The surface this nanobody covers is mostly helical, with hydrophobic side chains lying among polar and charged ones. It belongs to an HD-GYP domain-containing protein from Pseudomonadota. Every structure and change in binding described here is a computer prediction rather than an experimental observation.

The target sequence is: MDGSGYPRRLGEQDLGIAERVMAIADIFEALTAADRPYKAPKTLSESVKILVGMARDGHIDGQLLELFLSSGVYRQYAERFLRAAQIDEVDVAYWLRQMRCPA

The starting nanobody is: EVQLVESGGGLVQPGGSLRLSCAASGVTDDSNTMGWFRQAPGKGREFVATHLRSRYKDRTNYADSVKGRFTISRDNAGNSVYLQMNSLRAEDTAVYYCLFIQLGPDSSHDLSLYWGQGTQVTVSS

Predicted structure:
Amino acid sequence: MDGSGYPRRLGEQDLGIAERVMAIADIFEALTAADRPYKAPKTLSESVKILVGMARDGHIDGQLLELFLSSGVYRQYAERFLRAAQIDEVDVAYWLRQMRCPA
Amino acid sequence: EVQLVESGGGLVQPGGSLRLSCAASGVTDDSNTMGWFRQAPGKGREFVATHLRSRYKDRTNYADSVKGRFTISRDNAGNSVYLQMNSLRAEDTAVYYCLFIQLGPDSSHDLSLYWGQGTQVTVSS
């Protein structure tokens, strides 16, 4: 067992849903960050498109991305941390369908 | 700490209607999401509908399977969420869970997520 307080047969995949959704939020923050001198920050819709592509490629957990989008956490995040010019419309239902389509 | 109390589930015939309610207590921030997920026997939890309350623009989202049949709404105070379920089908049978989720006040990485105890909806002849 590599973590105090966890059962021996459980690992990182047993972290609470909130903590796992915040892992998605970390990637989202990296995509939208405006503090780099040579990179334009992504808009909200561009960032969602990239995250969906990552989920379809198996790089991130698609079920957690579904929660991030369907719960509105991505929007709460955007309203706090993105510049107004980055906040554009996102069709959540469309992207949820895209994650469920066969490649 | 947020606490959620769901009500309104029951047994109904196909084509019937039900209205679910969820009351939140302990809410401290004006920007949050309330909504509904459901879980049928032997399946994982499935998104149904969400309502984002925001200082900018409130938003709703629906799963494709319920769009046009279910309507999510929120009271004026924003502490209760409702799900009007019309044209119910057998596949809507599930335990429906109220969800409350919000980012914390101090950090981009704080998240509060709460589930209710669930209310059973059964659609059967």

Residues are numbered sequentially along each chain, not by an antibody scheme. Each step mutates the parent, meaning the best design so far, and all mutations are in the binder.

What does S107K+D110E+L111Q+L113E, all in CDR3, do to the starting design? It is predicted to weaken binding greatly, and the variant cannot be placed reliably. Binder L111 rests against target A18, V21, M22 and V73, while the other mutated residues only graze the surface. A polar glutamine plausibly suits that hydrophobic patch badly, though its effect is not isolated.

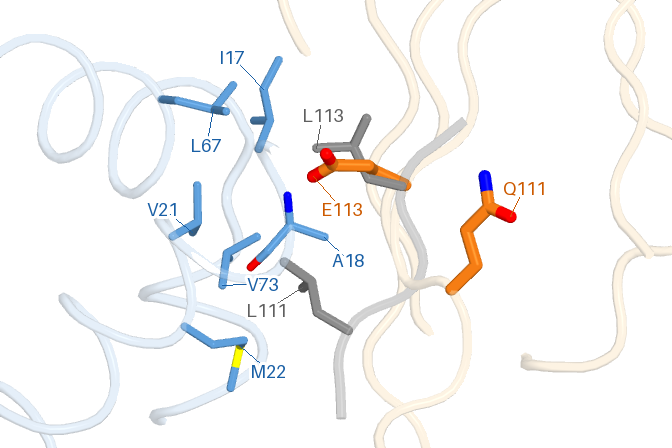
L113E and L111Q are laid onto the earlier pose near target A18, V21, M22 and L67, with old side chains gray, new ones orange and target residues blue. These views use one predicted model apiece and draw its polar contacts as dashes; a bond that most other predictions lack is treated as absent in the text.

How does T50L+Y56H+L99V+S108N fare? Predicted binding is much weaker, with no trustworthy pose. In the parent, CDR2's T50 hydrogen-bonds to the target's S70 backbone and Y56 leans on target E79. In CDR3, L99 brushes target S71 and S108 hydrogen-bonds to target E29. Leucine lacks the hydroxyl of T50, one possible cause among several.

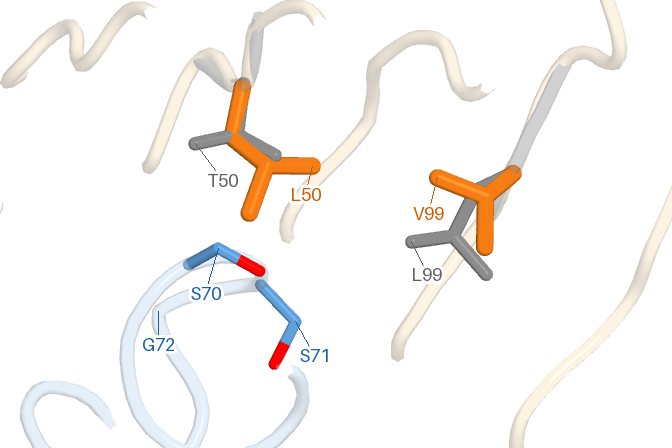
T50L and L99V are laid onto the earlier pose beside target S70, S71 and G72.

What follows from T33P+I101P+S108I+L111F? The variant comes out behind in the prediction, and its position is uncertain. The parent's T33, in CDR1, hydrogen-bonds to the target's S71 backbone and to Q76, which the backbone of CDR3's I101 also bonds. Proline has neither a hydroxyl nor a backbone NH, so it may disrupt this network. The lost hydroxyl at 108 and added bulk at 111 could also contribute.

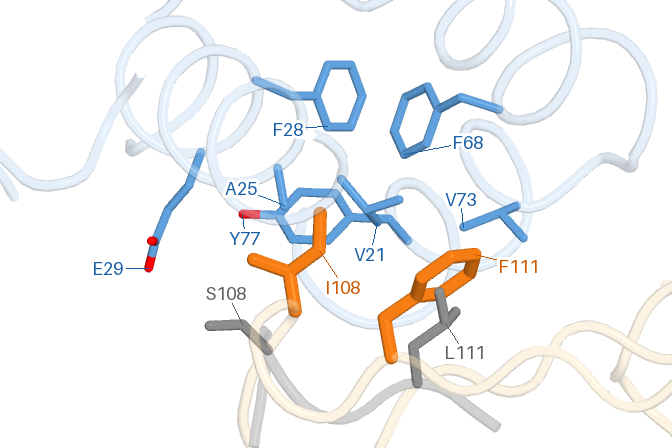
S108I and L111F are shown with target residues including V21, E29, V73 and Y77.

How does R59Y+I101T compare with the parent? It is a better predicted binder and becomes the new parent. In CDR2, R59 forms a salt bridge with target E89 but sits close to the like-charged R75. Tyrosine gives up the bridge, stays against R75 and hydrogen-bonds to it. T101 keeps isoleucine's contact with target V73 and its backbone bond to Q76, adding hydrogen bonds to Q76 and the S71 backbone. Reduced repulsion and the new hydroxyl at 101 are both plausible sources of the gain.

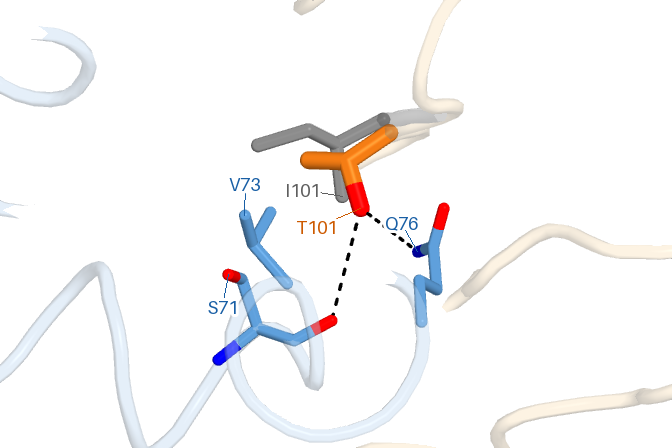
I101T is shown beside target S71, V73 and Q76.

What happens with T33I alone? Predicted binding is far weaker, and no dependable pose emerges. Isoleucine is branched like threonine, but it is larger and has no hydroxyl to bond with target Q76 or the S71 backbone. This suggests that position 33 needs a small polar side chain.

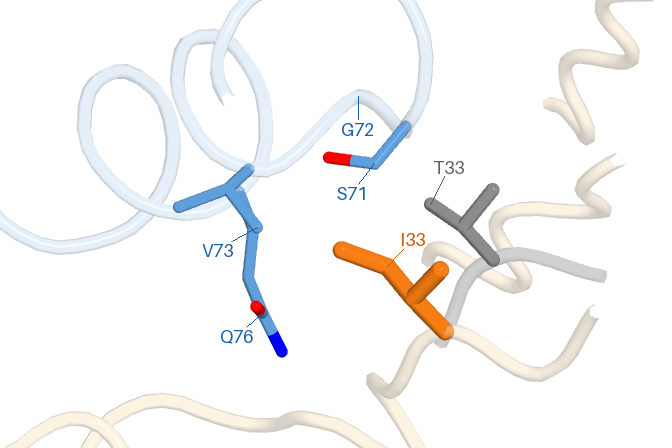
T33I is shown among target S71, G72, V73 and Q76.

And N32K, next door in CDR1? It is predicted to be deleterious. N32 only skims target Q76, and the lysine finds no lasting contact. So small a change at the interface does not explain the result.

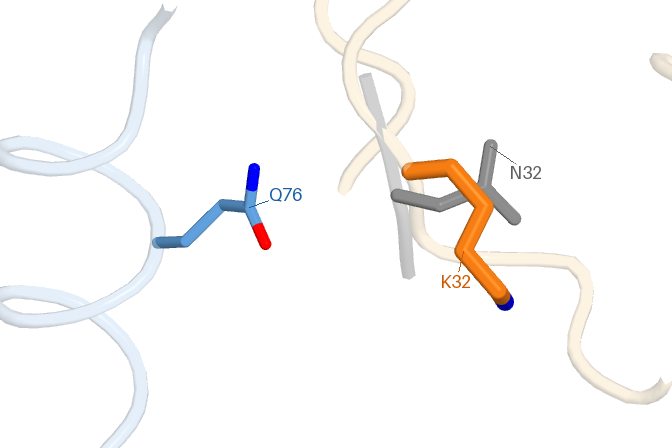
N32K is shown with target Q76.

Where does Y59R+S108P land? It is predicted to be neutral, so the parent stays. Restoring R59 brings back both the salt bridge to target E89 and the like charge beside R75. P108 keeps serine's contact with target Y77 and adds F81, while binder T101 loses its bond to the S71 backbone. The mutations may offset each other, or each may matter little.

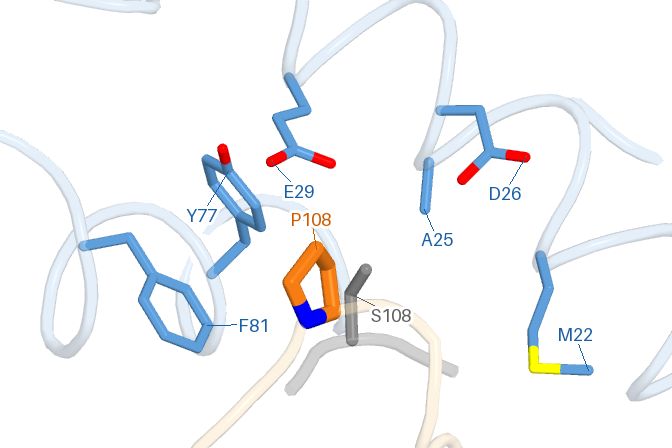
S108P is shown with target residues including E29, Y77 and F81.

What is the effect of T33N? It is predicted to weaken binding. Asparagine keeps the hydrogen bond to the target's S71 backbone, but merely rests against G72 and Q76, without threonine's bond to Q76. Binder L103 also loses its backbone bonds to target Q76 and R80, and Y59 its bond to R75. Polarity alone seems insufficient at 33, where shape probably matters too.

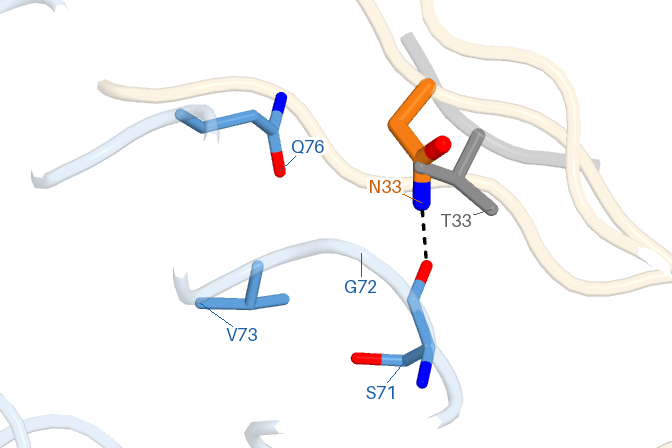
T33N is shown among target S71, G72, V73 and Q76.

How does T33S+L103S perform? It is a much poorer predicted binder. S33 retains only the bond to the target's S71 backbone, losing the snug contact with S71 and the bond to Q76. In CDR3, L103 lies against target Q76, Y77 and R80, and of these serine lies only against Y77, although it keeps the backbone bonds and adds a hydrogen bond to R80. Lost nonpolar contact at either position may outweigh that addition.

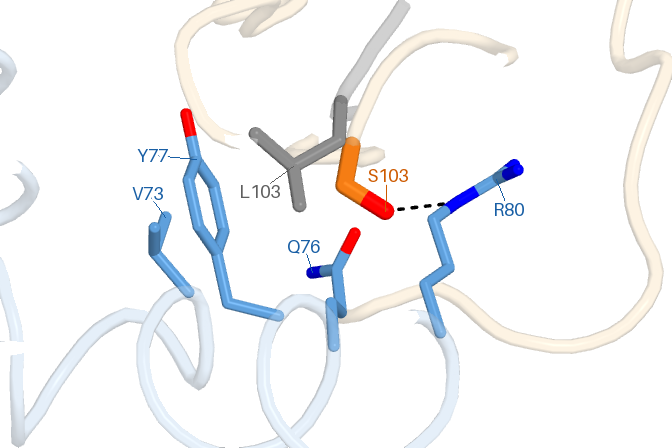
L103S is shown with target V73, Q76, Y77 and R80.

What about S31A+L113V? Predicted binding is weaker. Position 31, in CDR1, grazes target Q76 with either side chain. L113 lightly touches target I17, A18 and L67, whereas valine brushes only D14, and the binder shifts. The shorter side chain may lose a useful hydrophobic foothold, but such faint contacts explain little.

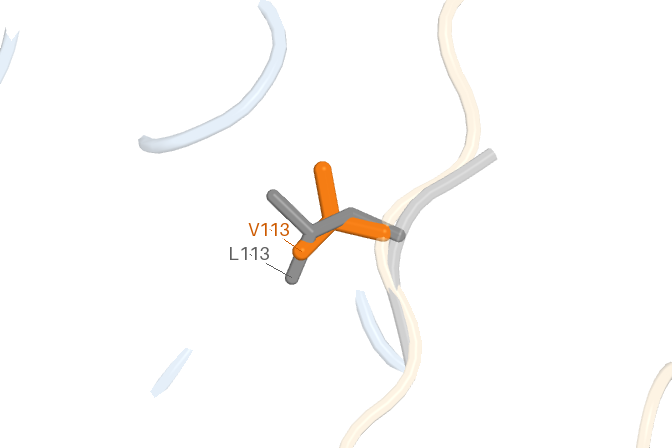
L113V is shown with the old binder laid onto the new pose and no target residue near enough to draw.

What does T101F+G104Y bring? It comes out far behind in the prediction, without a credible pose. Phenylalanine removes the hydroxyl of T101 and puts a ring among target S71, V73 and Q76. Binder G104 bonds to target R80 through its backbone, and tyrosine may hinder the loop shape that allows this. Either mutation could be responsible.

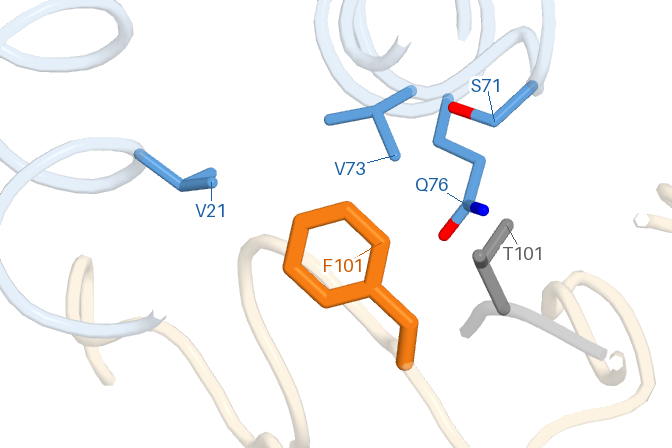
T101F is shown with target V21, S71, V73 and Q76.

How does T101Y do by itself? It is predicted to be strongly deleterious, and the binder again cannot be placed with confidence. Tyrosine has a hydroxyl, but carries it far from where threonine's reaches target Q76 and the S71 backbone. Since isoleucine also fits here, the likeliest reading is that the site lacks room for an aromatic ring.

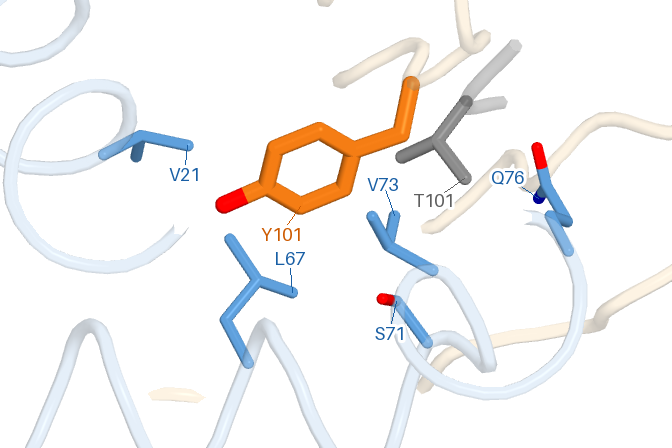
T101Y is shown with target V21, L67, S71, V73 and Q76.

What is the outcome of T33S+S107D+S108R+L113Y? The variant is a poorer predicted binder, despite several new contacts. R108 forms a salt bridge with target E29 and lies along Y77 and F81. Y113 settles against target A18, V21, L67, S71 and V73, hydrogen-bonding to S71, while D107 stays peripheral. However, S33 again lacks the bond to target Q76, the pose moves, and binder L111 leaves target A18. These losses may mask useful mutations.

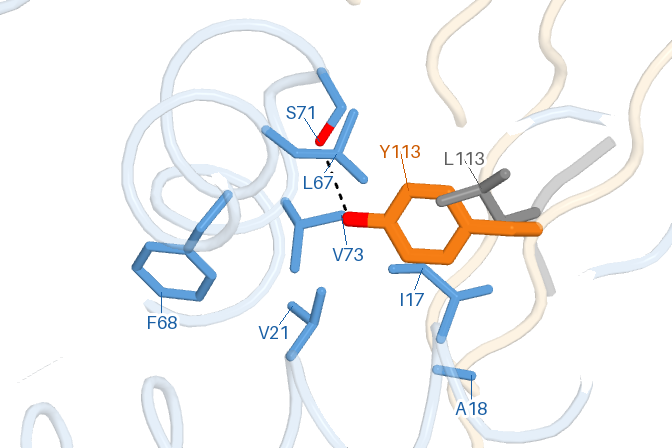
L113Y is shown with target residues including A18, V21, L67, S71 and V73.

How does S54K+L111P turn out? It is predicted to weaken binding sharply, leaving the pose unresolved. In CDR2, S54 hydrogen-bonds to target E79, and a lysine could in principle pair with that acid. Proline, though, shortens the side chain covering target A18, V21, M22 and V73 and constrains the backbone. That makes L111P the likelier cause, although the pair is not separated.

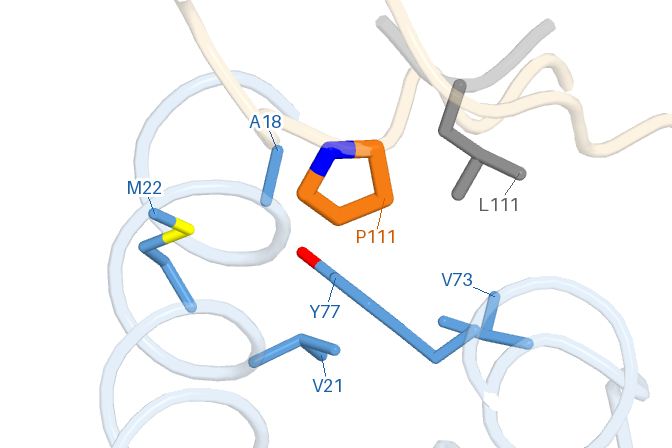
L111P is shown with target A18, V21, M22, V73 and Y77.

What comes of L103F+L113A? Predicted binding is much weaker. F103 still lies against target Q76, Y77 and R80, but leucine's backbone bonds to Q76 and R80 are gone. A113 only grazes target L15, I17 and A18. The binder shifts, and its T33 and T101 lose contacts with target S71. The ring may push the loop away, or alanine may leave it undersupported.

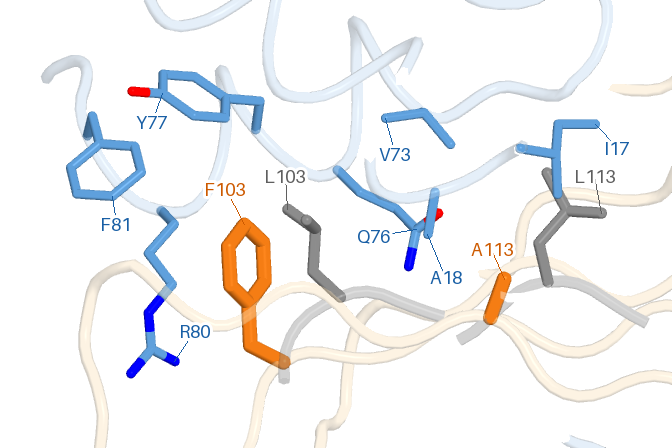
L103F and L113A are shown with target residues including I17, A18, Q76, Y77 and R80.

What does L113W do? It is predicted to strengthen binding, and it is carried forward. Where leucine only skims the surface, tryptophan sits firmly against target I17, L67 and S71. The gain comes even though binder T101 loses its bond to the S71 backbone. The large ring probably covers hydrophobic surface that leucine cannot fill, which also fits the close contacts made by tyrosine and the faint ones made by valine and alanine.

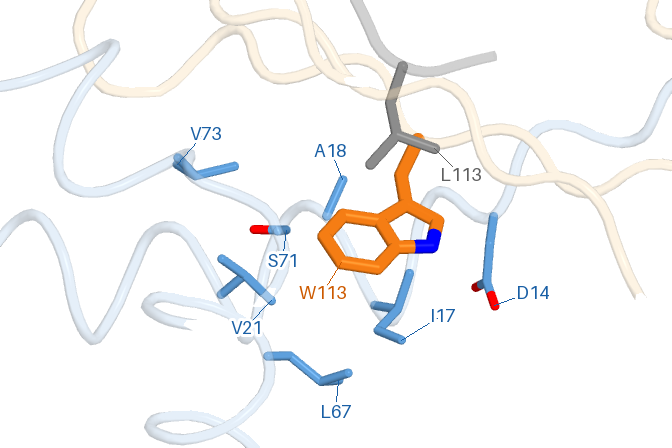
L113W is shown with target residues including I17, V21, L67 and S71.

How does S31N compare? Predicted binding is essentially unchanged, and the mutation is not kept. Asparagine, like serine, only brushes target Q76 and E79. Binder R55 gains a backbone hydrogen bond to E79, with no clear benefit.

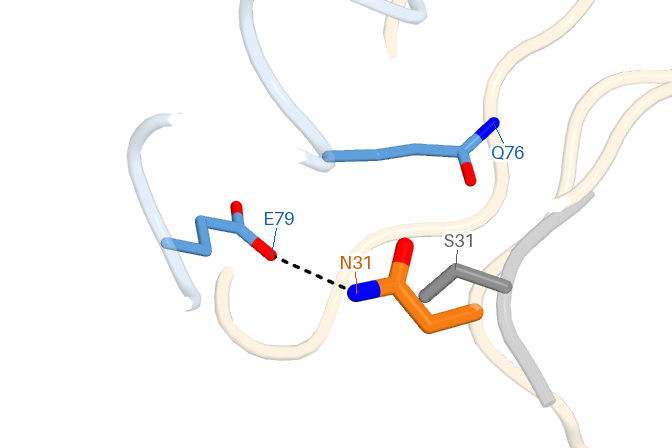
S31N is shown with target Q76 and E79.

What results from S31I+L52I+S54G+H109R? The variant comes out ahead in the prediction and replaces the parent. In CDR3, H109 hydrogen-bonds to target D26, whereas arginine forms salt bridges with D26 and E29 and lies along M22, Y77 and F81. I31 turns a glancing touch into close contact with target Q76, E79 and R80, with a backbone bond to R80. In CDR2, I52 keeps leucine's contact with target R75 and trades Q76 for G72.

G54 gives up serine's bond to target E79, which binder R55 and Y59 now bond instead, though Y59 loses its bond to R75. Binder D29 gains a salt bridge to target R80 as G104 loses its bond there. Arginine's match to the acidic patch is an attractive explanation, but no mutation can be credited alone.

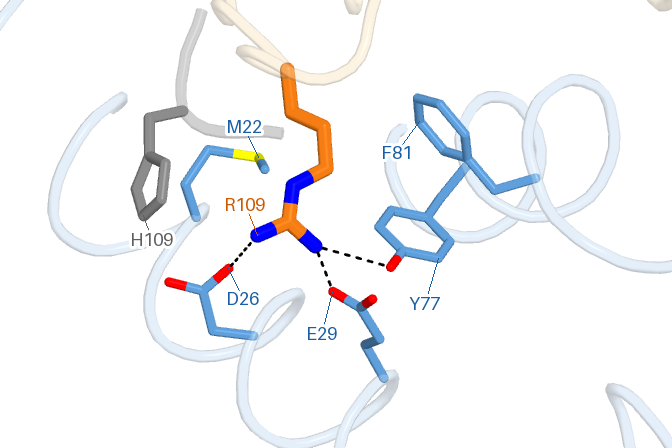
H109R is shown with the old binder laid onto the new pose, beside target M22, D26, E29, Y77 and F81.

The best design overall carries S31I+L52I+S54G+R59Y+I101T+H109R+L113W. It is a far better predicted binder than the start, and its interface is modelled with confidence.

Its sequence is: EVQLVESGGGLVQPGGSLRLSCAASGVTDDINTMGWFRQAPGKGREFVATHIRGRYKDYTNYADSVKGRFTISRDNAGNSVYLQMNSLRAEDTAVYYCLFTQLGPDSSRDLSWYWGQGTQVTVSS

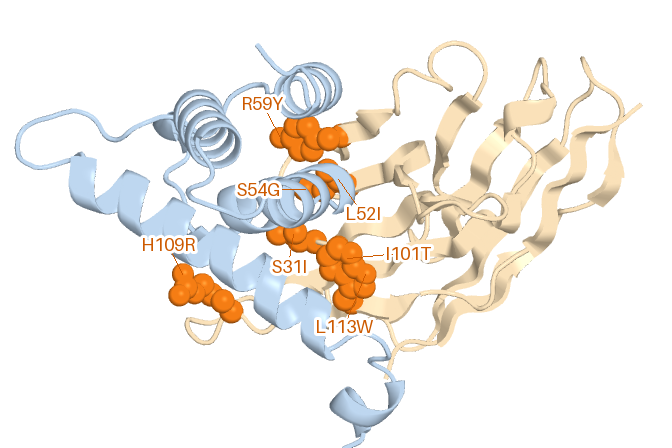
The final complex is shown with the target pale blue, the binder pale orange and the side chains that differ from the start as orange spheres.

On this target, the predictions favor small hydrogen-bonding side chains facing S71 and Q76, best supplied by threonine at binder positions 33 and 101. They favor hydrophobic cover around these, with tryptophan at 113 over target I17 and L67, leucine at 111 over A18, V21, M22 and V73, and leucine at 103, whose backbone bonds to Q76 and R80. On evidence from combined mutations only, they also favor arginine at 109 for target D26 and E29, isoleucine at 31 beside R80, and tyrosine at 59 beside R75.

The clearest things to avoid are an aromatic ring at 101 and larger side chains at 33. Variants that shrink 113 or replace the leucines at 103 and 111 also fall behind in the predictions, although always in company with other mutations.